Designing a minibinder against a Bermanella thioesterase

The target is a predicted thioesterase from Bermanella: MSDMQWDYEQPFTMEVCIAEKDTDRLGHTNNQVYLNWMEEISWQHIEAVGITWEKQEADGKAMAIRHTELDYENASYAGEQIIVATWITSCERRMTTSRAFQIVRVQDQKTLVRGRCDYVCIDLKRGKPARMPDWYEATLKSMIPESLSAASQE

The starting binder is: MDFEILELDVELAPSGRFYTVAARVRDKEGEYDVVFYITLKGRIMGYADNKSREIAHFIKDYIESQ

Computed backbone of the complex, before any changes:
Amino acid sequence: MSDMQWDYEQPFTMEVCIAEKDTDRLGHTNNQVYLNWMEEISWQHIEAVGITWEKQEADGKAMAIRHTELDYENASYAGEQIIVATWITSCERRMTTSRAFQIVRVQDQKTLVRGRCDYVCIDLKRGKPARMPDWYEATLKSMIPESLSAASQE
Amino acid sequence: MDFEILELDVELAPSGRFYTVAARVRDKEGEYDVVFYITLKGRIMGYADNKSREIAHFIKDYIESQ
């Protein structure tokens, strides 16, 4: 049985030790720091599968955030070890992608934050919506957990 | 940690921003294949369960001790 409890299979993960600079005067991790970690893991995730910034720049296409949601479920504190996880949850019409995020504390396996982001592909030169290259869509679709790739009709 | 490293491959990614680590290790309970990533500043990425985390930290410590 899985000892870490993830919302979906096949997460991409990043381990973080929370530093005092990440916290407020009460010792709670600042809410916006989670956004920074979500952004960091998102770039690392696509880099790990070969979607580098250099390739996106050469194609003139990249994904821009259109919407972000976070649910703060439990506080965290300096010195705690956490695991940030992300999944590509949808990729449609070579134009849109969605991500889910889940942040878990190692010590007690509690979920601290759940997040979701929606993205649209843009033409970097013009800043307008555009279709991503076929290889990009194929790569992103291959990253979608199997349980999600079958479910969109309901 | 009581792991024996059977195979270890560490490659810098083409982007130059992280290392890909592939390893096979053994403990008294069995053998494990793991793939994970380490950024240039030492952050571990890519594992998804407690055993893989334990192995990743062991291997990172081993690499850094060389």
């Amino acid at each position: 049985m899985s000892d870490m409890q993830w919302d979906y299979e096949q997460p991409f993960t990043m381990e973080v030790c929370i530093a005092e600079k990440d916290t407020d005067r009460l010792g709670h991790t600042n809410n916006q720091v989670y956004l920074n970690w979500m952004e960091e893991i998102s770039w690392q995730h696509i880099e790990a599968v070969g979607i580098t910034w250099e390739k996106q720049e050469a194609d003139g296409k990249a994904m821009a955030i259109r919407h972000t949601e976070l649910d703060y479920e439990n506080a965290s504190y300096a010195g705690e070890q956490i695991i940030v996880a992300t999944w590509i949850t949808s990729c449609e019409r070579r134009m849109t992608t969605s991500r889910a995020f889940q942040i878990v504390r190692v010590q007690d396996q509690k979920t601290l934050v759940r997040g979701r982001c929606d993205y649209v592909c843009i033409d970097l030169k013009r800043g307008k919506p555009a279709r991503m290259p076929d290889w990009y869509e194929a790569t992103l679709k291959s990253m979608i957990p199997e349980s999600l790739s079958a479910a969109s009709q309901e | 940690m009581d792991f024996e490293i059977l195979e270890l491959d560490v490659e810098l990614a083409p982007s130059g921003r992280f290392y890909t680590v592939a390893a096979r290790v053994r403990d008294k309970e069995g053998e494990y294949d793991v793939v994970f990533y380490i950024t240039l500043k030492g952050r571990i990425m890519g594992y998804a369960d407690n055993k893989s985390r334990e192995i990743a930290h062991f291997i990172k410590d081993y690499i850094e001790s060389q």

All structures and binding effects here are predicted by computation, and none is measured in a laboratory.

Does I44Y make a better binder, a worse one or an equivalent one? A worse one, by prediction. Binder I44, on the fourth strand, forms a backbone hydrogen bond with the backbone of target E15, and the mutant finds no reliable placement on the target. Tyrosine has the same backbone groups, so that bond alone does not explain the loss.

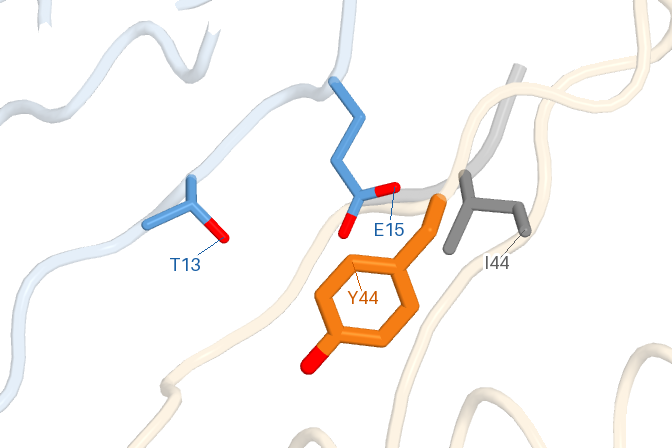
I44Y near target T13 and E15, with the old side chain gray, the new one orange and target residues blue. These views use one predicted model apiece and draw its polar contacts as dashes; the discussion ignores those that don't recur across predictions.

Is I44V predicted to strengthen or weaken binding? To weaken it greatly. Valine is just one carbon shorter and also suits strands, yet the binder's position becomes uncertain again. With larger and smaller side chains both losing, isoleucine's exact shape may matter.

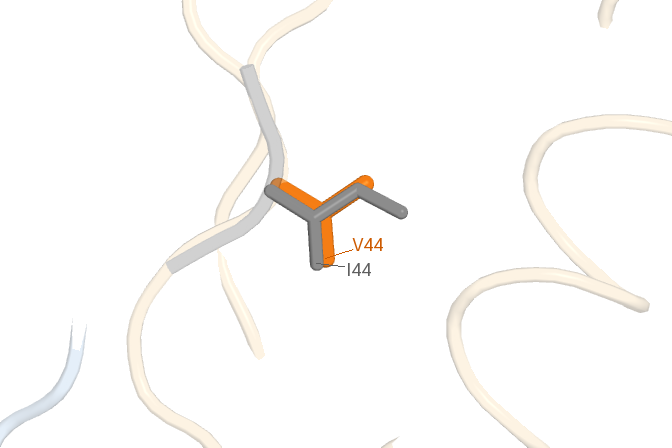
A close-up of I44V, with no target residue near enough to draw.

Suppose H57G is introduced: what happens to binding? It probably weakens a great deal. H57, on the binder's helix, hydrogen bonds to target E15, and the mutant has no dependable pose. Glycine cannot supply that side-chain bond and may also loosen the helix.

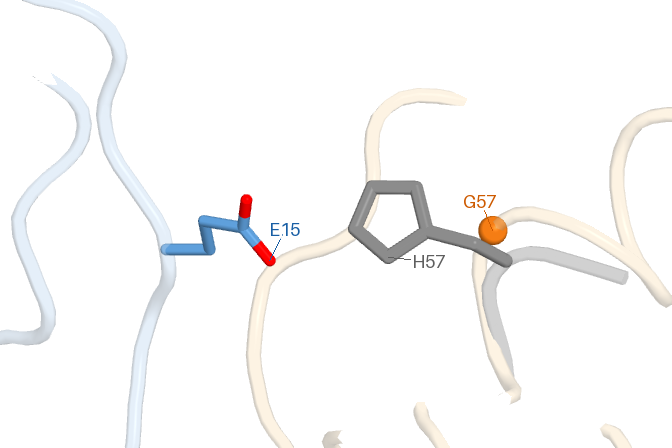
H57G laid onto the earlier design's pose, with target E15.

Is the combination of I44H, G46N and D49E a gain or a loss? A predicted loss. Binder I44 and G46 pair with the backbones of target E15 and T13, while loop residue D49 only grazes target D3 and M4. The mutant cannot be placed with confidence, and no single substitution can be blamed.

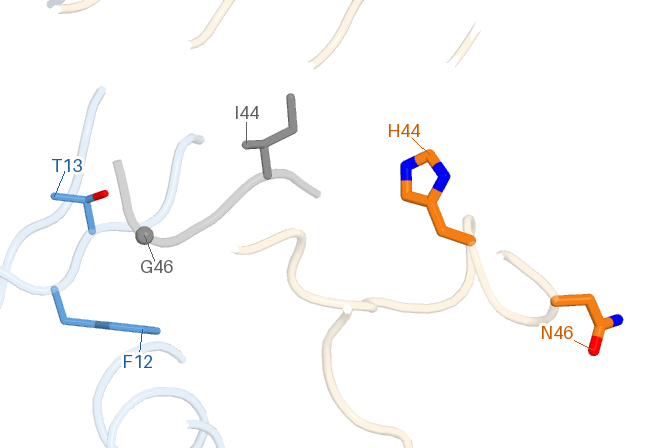
G46N and I44H laid onto the earlier design's pose, with target F12 and T13.

What would you expect from N50D? Weaker binding, most likely. N50, in a binder loop, hydrogen bonds to target D3 and rests against D3 and M4. The mutant's binding mode is unclear, plausibly because aspartate brings a negative charge next to the acidic D3.

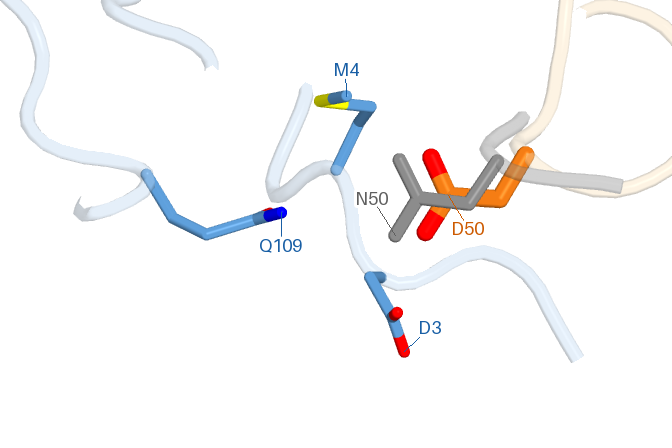
N50D with target D3, M4 and Q109.

Is F18A better, worse or equivalent? About equivalent in the model, so it is not kept. F18, on the binder's second strand, lies against target E47 and A48, whereas alanine just brushes target Q44. Binder R43 gains contact with target V16, while binder R17 loses its salt bridge to target E54 and binder A48 leaves target W6 and P11. The ring appears dispensable.

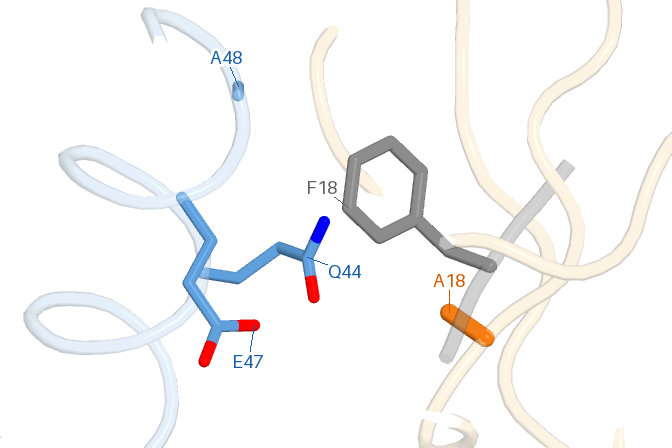
F18A with target Q44, E47 and A48.

Should R43H strengthen or weaken binding? It is predicted to weaken it. R43, on the binder's fourth strand, leans on target M14 and forms a salt bridge with target E40. With histidine, no convincing complex emerges. Being shorter and mostly uncharged, it is probably a poor partner for E40.

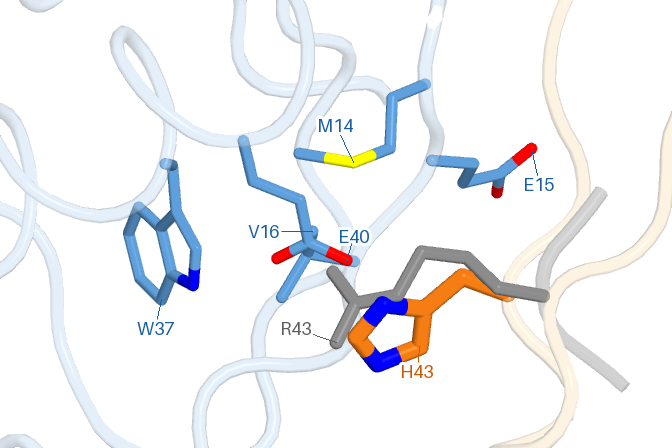
R43H with target M14, E15, V16, W37 and E40.

What happens if Y47W is introduced? Binding likely improves, and this mutant becomes the current lead. Binder Y47, also on the fourth strand, hydrogen bonds to target T13 and E15 and sits against M4, E15 and I83. Tryptophan retains those bonds and trades M4 for packing on T13, while binder H57 settles against E15. The broader ring may cover this surface better, although binder R17 and A48 lose the same contacts as with F18A.

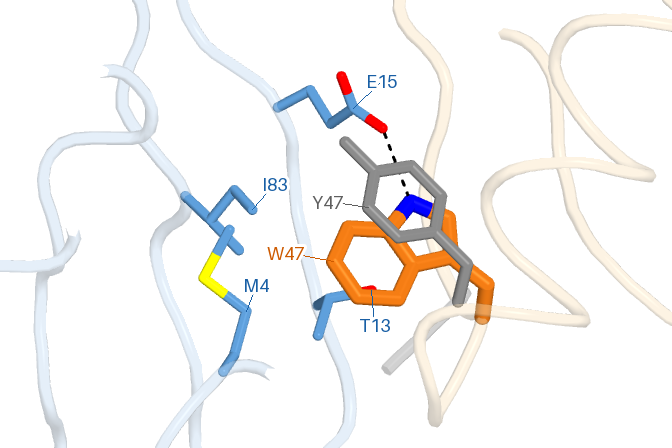
Y47W with target M4, T13, E15 and I83.

Would you call Y37S a gain or a loss? Seemingly a large loss of predicted binding. Y37, on the binder's third strand, covers target F12 and A48, and the mutant has no trustworthy pose. Small, polar serine presumably leaves this hydrophobic patch bare.

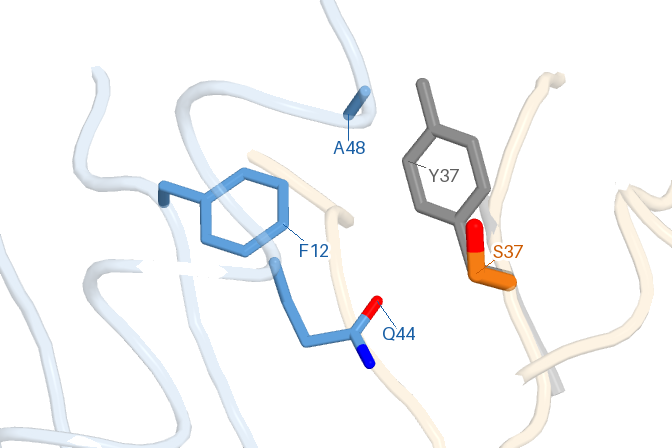
Y37S with target F12, Q44 and A48.

What should we expect of T20R? Stronger binding, probably, and it joins the current lead. Neither threonine nor arginine at this position on the binder's second strand touches the target consistently, so the contacts do not account for the gain.

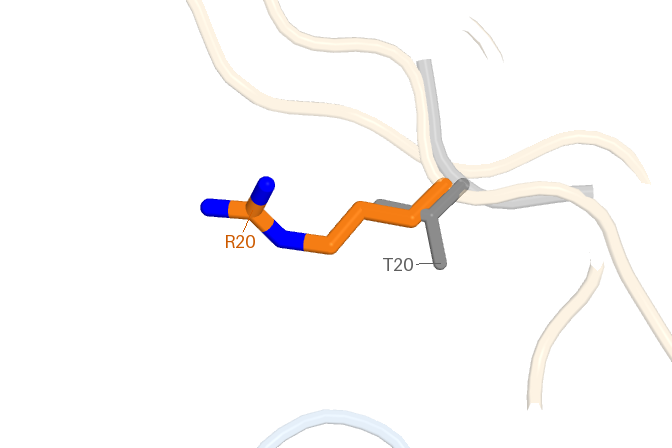
A close-up of T20R, with no target residue near enough to draw.

Do P14N, R43N and R53Q together make a better, worse or equivalent binder? A far worse one, by prediction. In the binder, N14 gains a contact with target E47, but N43 keeps only its packing on target E15, losing the E40 salt bridge. On the helix, R53 forms a salt bridge with E15, which Q53 hardly reaches. Binder S15 and W47 also lose hydrogen bonds. The missing positive charges are a plausible cause, though the substitutions cannot be separated.

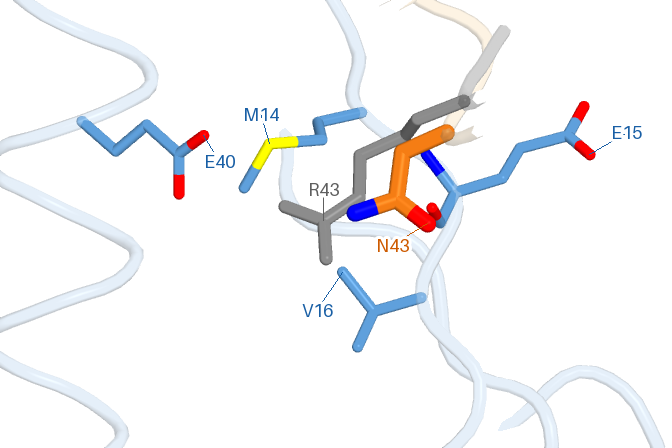
R43N with target M14, E15, V16 and E40.

Is G46L expected to strengthen or weaken binding? To strengthen it, and it is carried forward. Leucine preserves glycine's backbone bonds with target T13, and the differences lie nearby. Binder W47 gives up its bond to T13 and nestles against target F12, H45 and A48, while binder R43 lets go of target E15. Leucine may steady the strand and help seat the tryptophan.

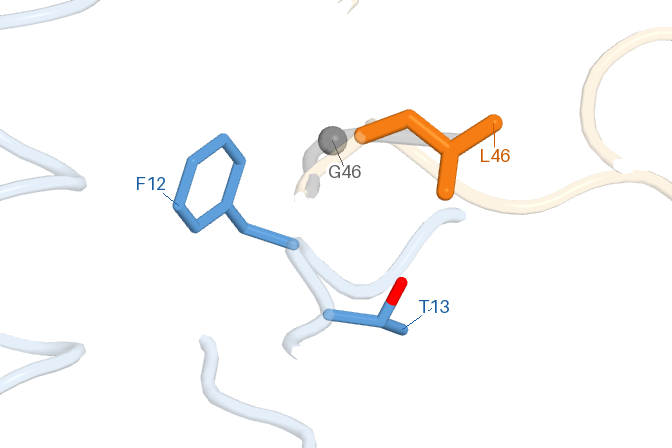
G46L with target F12 and T13.

Suppose S15L goes into the current lead: what follows? Binding probably weakens. S15, in a binder loop, hydrogen bonds to target E47 through both backbone and side chain, whereas leucine makes no lasting contact. The missing hydroxyl is a likely cause. Binder K41 also moves close to the similarly charged target K21.

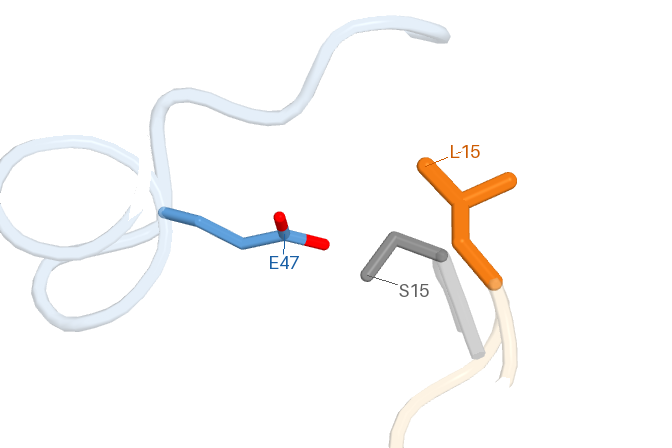
S15L with target E47.

Are R43T, N50H and H57L together a gain or a loss? A predicted loss. Binder T43 still touches target M14 but loses V16 and the E40 salt bridge. Binder H50 and L57 drop the hydrogen bonds to target D3 and E15, and binder R53 loses its bond to target T13 and its packing on E15. Any of these could contribute.

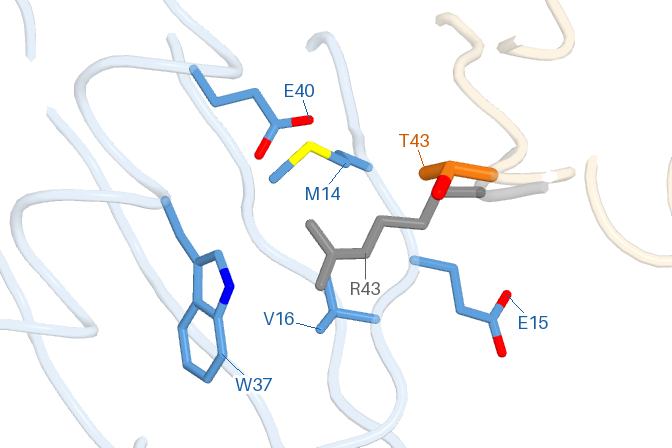
R43T with target M14, E15, V16, W37 and E40.

What would you expect if L46F is applied? Much weaker binding, in all likelihood. The backbone bonds with target T13 survive, but binder R53 again loses its T13 bond and E15 packing. Since leucine outperforms glycine, the site seems to welcome moderate bulk, while a rigid ring may disturb its neighbors.

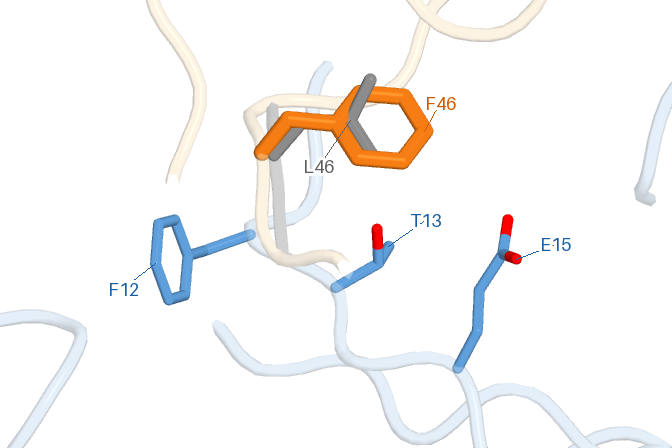
L46F with target F12, T13 and E15.

Is H57Q better, worse or equivalent? Worse, according to the model. Histidine both bonds to and lies against target E15, while glutamine only skims it. Binder R17 gains a salt bridge with target E47, apparently without compensating. Together with H57G, this suggests that the ring holds E15 particularly well.

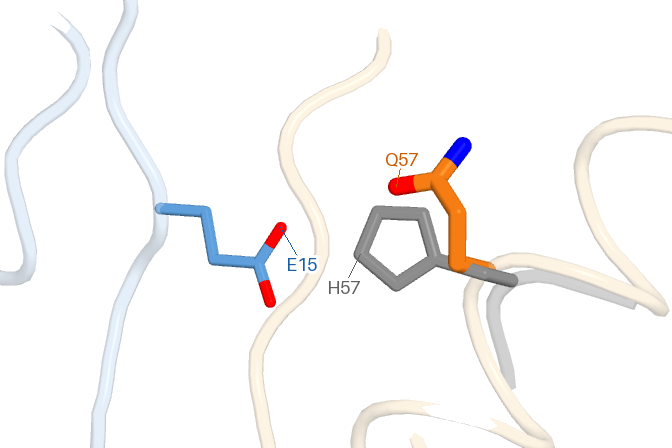
H57Q with target E15.

Should P14N, F18S and N50G together strengthen or weaken binding? They are predicted to strengthen it greatly, and all are kept. Where binder P14 scarcely meets target E47, asparagine packs against and hydrogen bonds to both Q44 and E47. Binder S18 replaces the ring's packing on those residues with a hydrogen bond to Q44, and G50 gives up the bond to target D3. Binder S15 switches from target E47 to E54, Y37 gains target Q44, and K41 approaches target K21. The new polar network may explain the gain, but no substitution earns sole credit, and P14N also appears in an earlier losing combination.

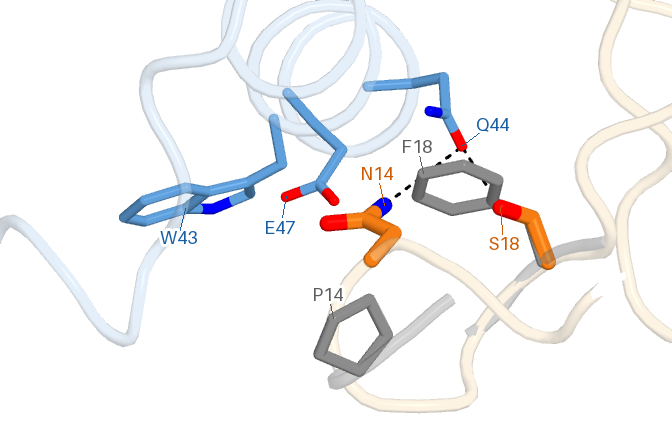
P14N and F18S with target W43, Q44 and E47, the old binder laid onto the new pose.

This mutant is the best design overall, combining P14N, F18S, T20R, G46L, Y47W and N50G. It has a confidently modelled interface and is predicted to bind far better than the start.

Its sequence is: MDFEILELDVELANSGRSYRVAARVRDKEGEYDVVFYITLKGRIMLWADGKSREIAHFIKDYIESQ

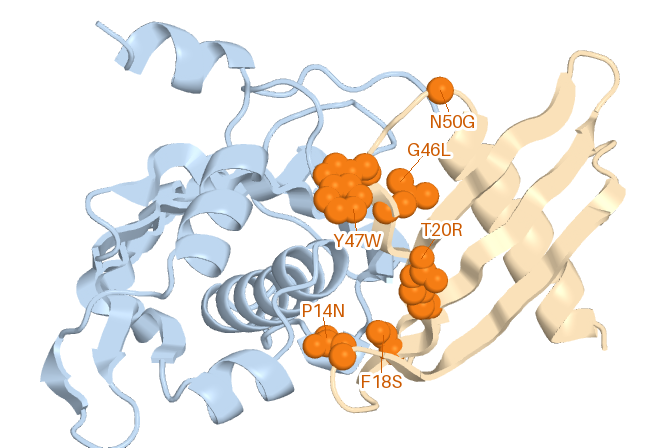
The final complex, with the target pale blue, the binder pale orange and the side chains that differ from the start as orange spheres.

For this target, the predictions favor a binder strand paired with the backbone of target T13 and E15, with isoleucine at binder position 44 and leucine at 46. They also favor hydrophobic cover for target F12 and its surroundings, supplied by binder Y37, M45 and W47. Among the target's acidic residues, E40 suits binder R43, and E15 suits binder R53 and H57. Small polar side chains at binder positions 14, 15 and 18 serve target Q44, E47 and E54, and R20 is favored for reasons the contacts leave open.

The predictions argue against replacing binder I44, R43 or H57 with any of the residues tried, and against serine at 37, leucine at 15 or phenylalanine at 46. Binder position 50 can apparently do without its bond to target D3, but an aspartate there is best avoided.